Editing a minibinder against a Herbaspirillum DUF1488 protein

The target is a DUF1488 domain-containing protein from Herbaspirillum.

Target sequence: MNASYPCLTAEGLFFELSCGGESLLFRLSPEALTLLSQRCTYAMDAFNLYRAHEALIHLTARIVALENKSLPHILLDRCHFEADAAIHRAASQRLPTLPS

Starting binder sequence: PPIREALVREGSEEADELLTDFDEFMASVAAQLKEARENLPPGERDRAIRQLVSQIELVEALLRRWLRRRQ

Co-folded model of the target and the binder:
């Protein structure tokens, strides 16, 4: 029988994960895949990228599912993987600079 | 307190599943740190370590947010 996850589509990479005894379907958005690829020293295809970050992806997916389930699948988007968003905002923020 | 201890203290079925995944994540991080120390030049090693630390910080932030919502 051929249930084939993970599965790459134009909408992103779909995978299944069992959460609390329930099999849930997740989608890594193309934007999330791009973010993860930028953290690697060399280019990987989406499947190798998924396997390289599998522990992080599954943990993130489980947390998102506990906070908010959605149908037909649960989206894992770029923001779920941005550890440094606050740091980047602070670093790029132009504070009013007093002449000195 | 450390995030692992907080999950153990929570004790729910959900926390137990997260704890299992957290332990697998930390084992993966330990393996990647070992590989970086053994196989990468110093500049690349430092970058790899910072990236792994960033991933740990992300995971802990997500878990602490979830724990906070449960009171």

Every structure here is a computed model of binder and target together, and every outcome is a prediction drawn from those models rather than a measurement.

Round 1. Problem: What happens when the starting binder takes L18E in helix 2 and L62N in helix 3? Solution: The pair is predicted to be strongly deleterious, and the starting design remains the current lead. Binder L18 rests against target R62 and L66, and binder L62 against target I63, whereas the variant cannot be placed on the target with confidence. Polar side chains probably disrupt a hydrophobic patch, though either edit could be responsible.

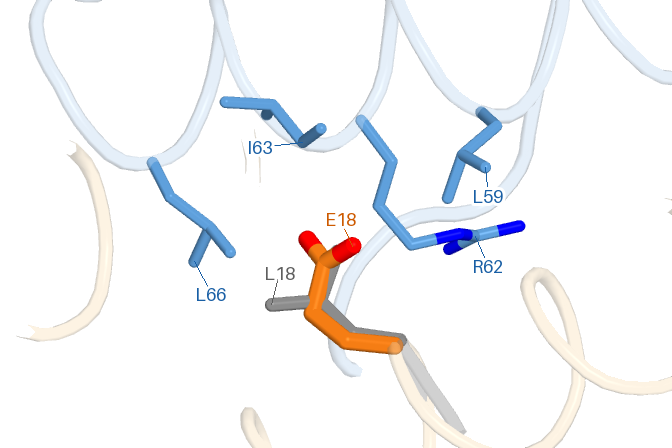
L18E, with the variant laid onto the earlier pose, showing the old side chain in gray, the new one in orange and target L59, R62, I63 and L66 in blue. In every panel, a dashed line is a polar contact in that particular model; a bond that most other predictions lack is treated as absent in the text.

Round 2. Problem: How does the binder fare with S54E and Q55E, neighbors in helix 3? Solution: These edits are predicted to be beneficial and are carried forward. E55 keeps the glutamine's contact with target L56 and adds a hydrogen bond to target H53, while position 54 has no stable partner before or after. The new bond may account for the gain, which comes even though binder R65 loses its salt bridge to target E67.

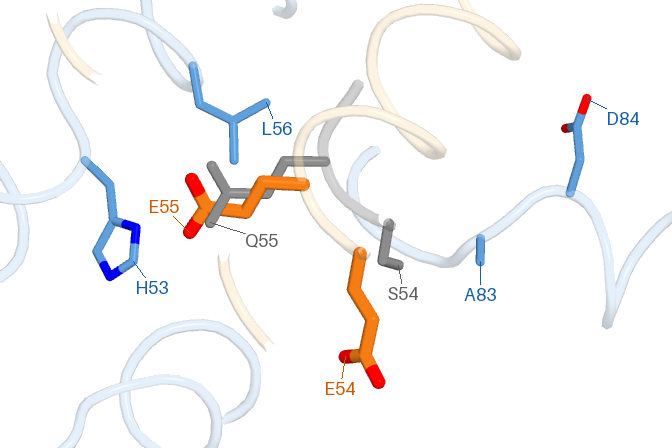
Q55E and S54E, with target H53, L56, A83 and D84.

Round 3. Problem: What do Q51F and L58I do in helix 3? Solution: Their effect is predicted to be neutral, so the current lead stands. F51 still lies against target R39 but cannot make the glutamine's hydrogen bond to its backbone. I58 retains the leucine's contacts with target F81 and E82 and trades L56 for A83, suggesting that a similarly sized aliphatic side chain also fits here.

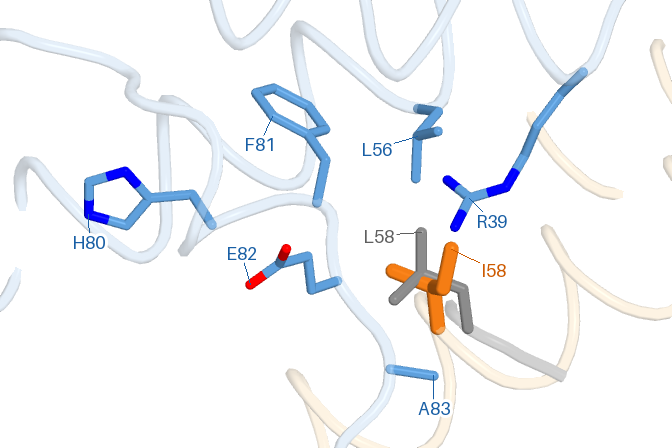
L58I, with target L56, F81, E82 and A83 among the residues drawn.

Round 4. Problem: What follows from F25W in helix 2 with R69N in helix 3? Solution: The combination is predicted to be neutral and is not kept. The larger ring at position 25 stays against target L56 and L59 but leaves A55, and N69 replaces a salt bridge to target E67 with a hydrogen bond. The binder shifts, restoring the bridge from its R65 to target E67 while its E14 and L18 lose target L66. Gains and losses may cancel.

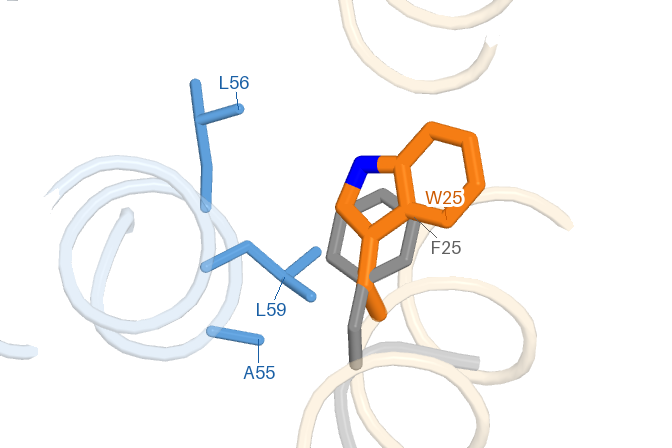
F25W beside target A55, L56 and L59.

Round 5. Problem: How do E17V in helix 2 and E44G in helix 3 affect the design? Solution: They are predicted to be neutral, leaving the current lead unchanged. Binder E17 forms a salt bridge with target R62 and a hydrogen bond to the backbone of target G20, whereas valine only grazes the arginine. G44 gives up a faint contact with target T41. The contacts do not explain why losing those polar bonds costs so little.

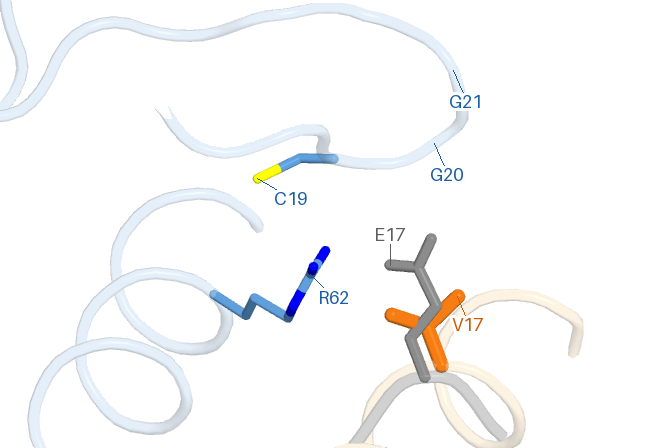
E17V, with target C19, G20, G21 and R62.

Round 6. Problem: What is the effect of L18R in helix 2 and Q51T in helix 3? Solution: This pair is predicted to be deleterious and is dropped. R18 touches target L66 but loses the leucine's contact with target R62, and binder E17 loses its bond to target G20. T51 preserves the hydrogen bond to the backbone of target R39 without nestling against that residue. Placing one arginine near another plausibly hurts, but the edits are not tested separately.

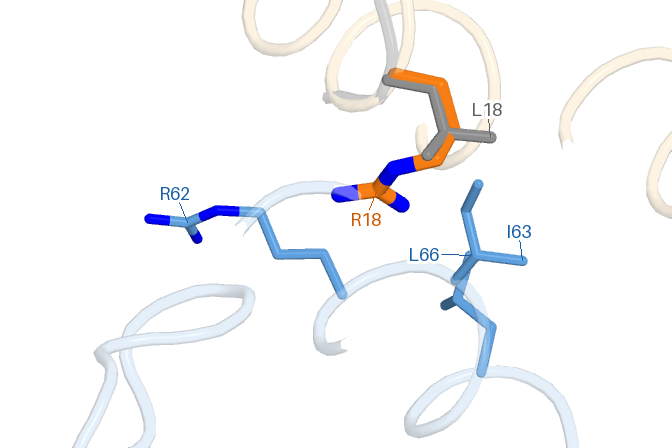
L18R near target R62, I63 and L66, with the old binder laid onto the new pose.

Round 7. Problem: What comes of D21S in helix 2 together with L63D in helix 3? Solution: The edits are predicted to be deleterious, and neither is kept. S21 still meets target L59 but lacks the aspartate's salt bridge to target R62. Binder L63 touches target I63, while D63 finds no lasting partner. Removing a charge pair and putting a charge beside a nonpolar surface could each contribute.

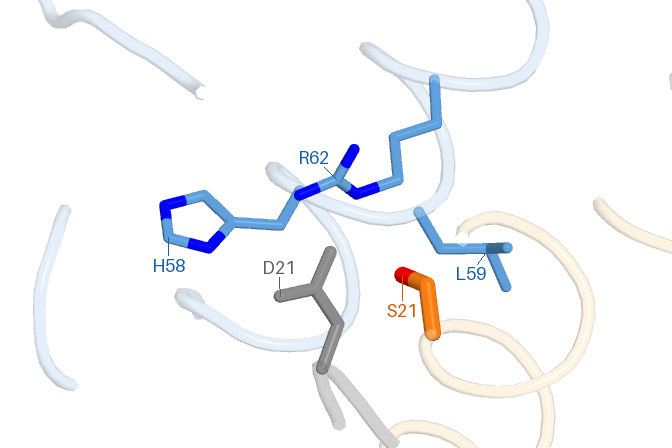
D21S, with target H58, L59 and R62.

Round 8. Problem: How does the design respond to E13Q in helix 2 and Q51N in helix 3? Solution: The change is predicted to be beneficial, and the variant becomes the current lead. Q13 settles against target G20, where the glutamate makes no stable contact, while the shorter N51 loses the backbone hydrogen bond and only brushes target R39. Elsewhere, binder A61 reaches target I87 and binder R65 regains target E67, although binder L18, F25 and L63 shed contacts. The gain may come from Q13 or from this wider adjustment.

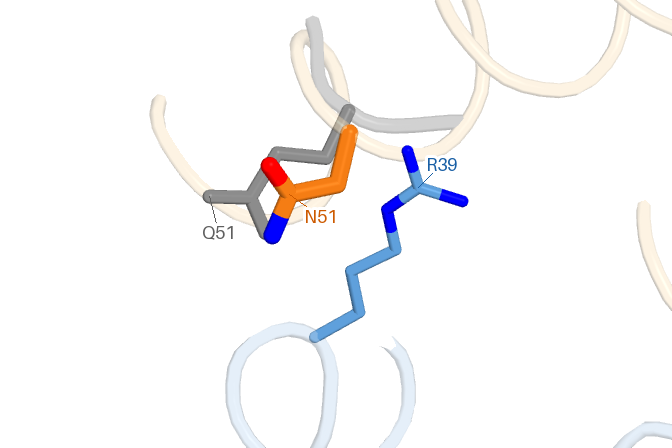
Q51N beside target R39, with the old binder laid onto the new pose.

Round 9. Problem: What happens with E10V in helix 1 and A61V in helix 3? Solution: Together they are predicted to be beneficial, and both join the current lead. Position 10 has no regular target contact in either form. V61 covers target A86 as well as the I87 that alanine reaches, and binder E54 gains a salt bridge to target R39. Valine probably fills this nonpolar spot more completely.

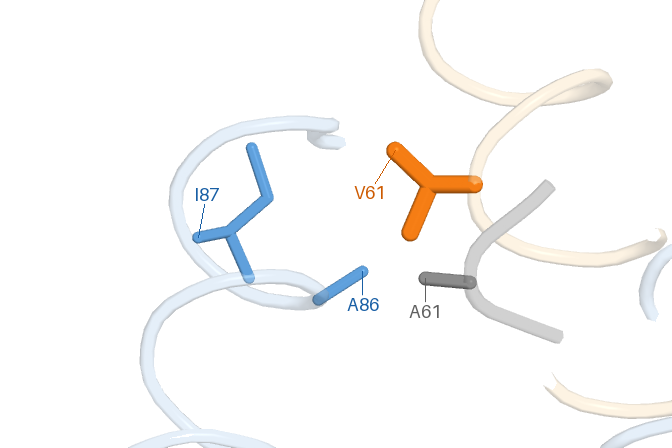
A61V, with target A86 and I87.

Round 10. Problem: What does Q13R in helix 2 do when paired with V61A in helix 3? Solution: The pairing is predicted to be deleterious, so Q13 and V61 stay. R13 remains against target G20 and adds a hydrogen bond to its backbone, but A61 loses hold of target A86 and I87. Binder L58 also parts from target A83, and binder W66 from target I63. Read with round 9, this suggests that V61 matters, though neither round isolates it.

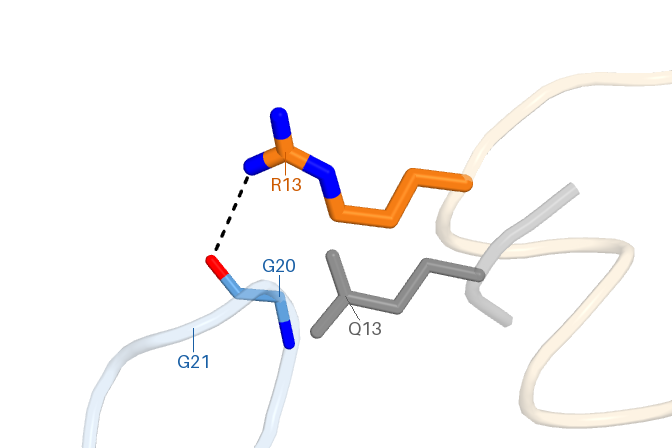
Q13R beside target G20 and G21.

Round 11. Problem: How do L62F and R68N in helix 3 fare? Solution: They are predicted to be strongly deleterious and are discarded. F62 keeps the leucine's contacts with target T60 and I63 and extends to H80 and A86, while position 68 has no stable partner either way. However, binder E54 and E55 lose interactions with target R39, and binder L58 leaves target A83. The ring may be too bulky for the helix to seat as before.

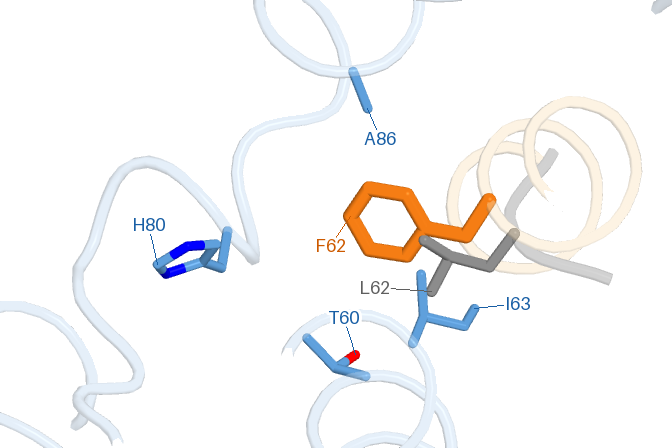
L62F, with target T60, I63, H80 and A86.

Round 12. Problem: What results from A48V and E57I, both in helix 3? Solution: The two are predicted to be beneficial and pass into the current lead. V48 makes only a glancing contact with target T41. Where E57 merely skims target A83, I57 lies against both A83 and I87, a nonpolar surface that likely prefers isoleucine to a charge. Binder R47 also gains a hydrogen bond to the backbone of target C40, and binder E54 meets target A83.

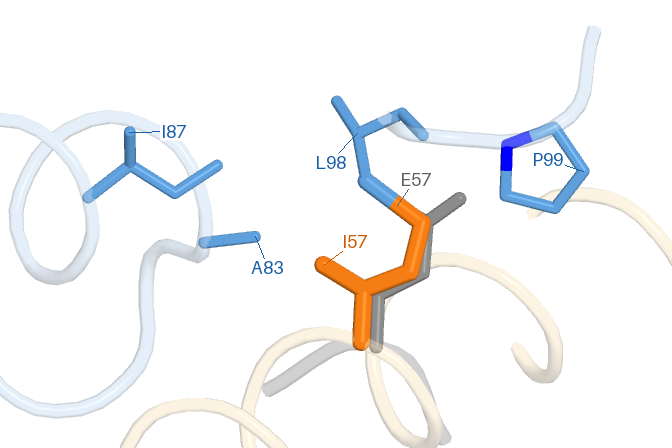
E57I, with target A83, I87, L98 and P99.

Round 13. Problem: What if helix 3 takes R47G along with L62F? Solution: This combination is predicted to be strongly deleterious, and the current lead holds. Glycine removes the arginine's hydrogen bonds to the backbone of target Q38 and C40 and may loosen the helix. F62 adds target A86 to the leucine's partners, T60 and I63. A second large setback with a different companion edit strengthens the suspicion that phenylalanine fits poorly here.

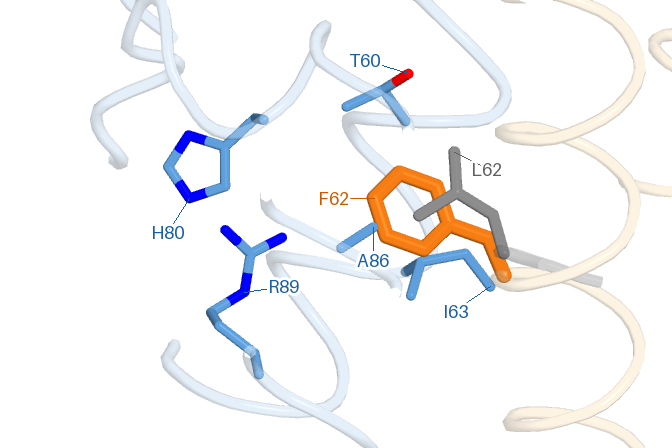
L62F among target T60, I63, H80, A86 and R89.

Round 14. Problem: What is the outcome of V53F and L58Y in helix 3? Solution: The edits are predicted to be strongly deleterious and are left behind. F53 grazes target L98 and P99, where valine has no partner, and Y58 abandons target F81 and A83 for I87. New contacts form with target A91 and R94, but binder R47, N51 and E54 lose interactions with target R39 and C40. The larger rings may push the helix away from its earlier seat.

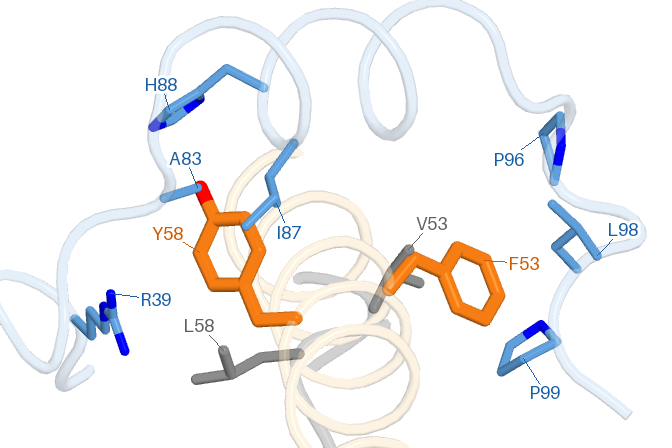
L58Y and V53F, with target residues including R39, A83, I87, L98 and P99.

Round 15. Problem: What do R65G and W66F do near the end of helix 3? Solution: They are predicted to be beneficial, and both are adopted. G65 gives up a salt bridge to target E67 but also removes a positive charge close to target R89. F66 keeps the tryptophan's contacts with target I63 and L66. Binder D21 gains interactions with target H58 and L59, and binder L62 reaches target L59. Less repulsion or less bulk may let the helices settle closer.

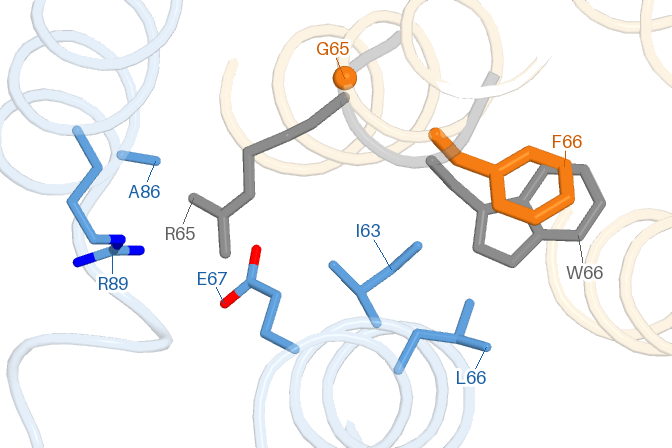
W66F and R65G, with target I63, L66, E67, A86 and R89.

Round 16. Problem: How does the binder fare with Q13S and L18M in helix 2? Solution: The pair is predicted to be neutral and is not carried forward. The shorter S13 only brushes target G20, while M18 matches the leucine's contacts with target L59, R62 and I63. Binder D21 and L62 lose the contacts gained in round 15. Methionine is probably tolerated because, unlike glutamate or arginine, it keeps position 18 hydrophobic.

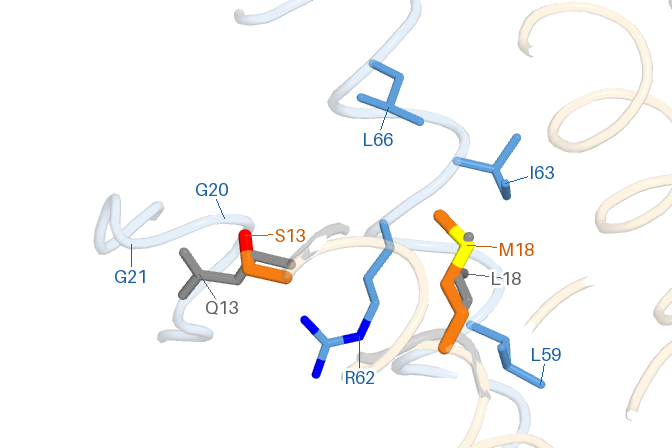
L18M and Q13S, with target G20, G21, L59, R62, I63 and L66.

The best design overall comes from round 15 and is predicted to be far better than the start. It carries E10V, E13Q, A48V, Q51N, S54E, Q55E, E57I, A61V, R65G and W66F, and its interface is modeled with confidence.

Final binder sequence: PPIREALVRVGSQEADELLTDFDEFMASVAAQLKEARENLPPGERDRVIRNLVEEIILVEVLLRGFLRRRQ

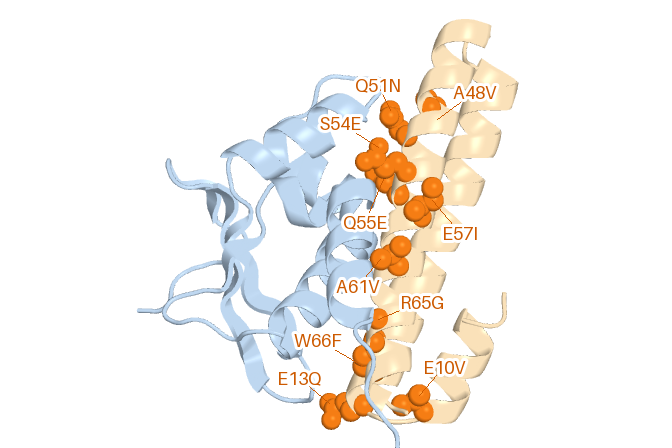
The final complex, with the target in pale blue, the binder in pale orange and side chains that differ from the start as orange spheres.

Because the edits come in pairs, advice about any single position is an inference. The predictions favor a hydrophobic face across helices 2 and 3, with binder L18, F25, V59, L62, L63 and F66 covering target L56, L59, T60, I63 and L66. Beside it, they favor aliphatic side chains at binder positions 57, 58 and 61 against target F81, A83, A86 and I87.

Around this core, the favored design pairs binder E54 and E55 with target R39, binder E17 and D21 with target R62, and binder R69 with target E67, though binder E17 and R69 appear replaceable. Binder R47 donates hydrogen bonds to the target backbone at Q38 and C40. The predictions disfavor variants that put charged or polar residues at binder positions 18, 62 or 63, place aromatic rings at 58 or 62, or trim back D21, R47 or V61. Side chains that fit the nonpolar surface without disturbing their neighbors appear to serve better than ones that simply reach farther.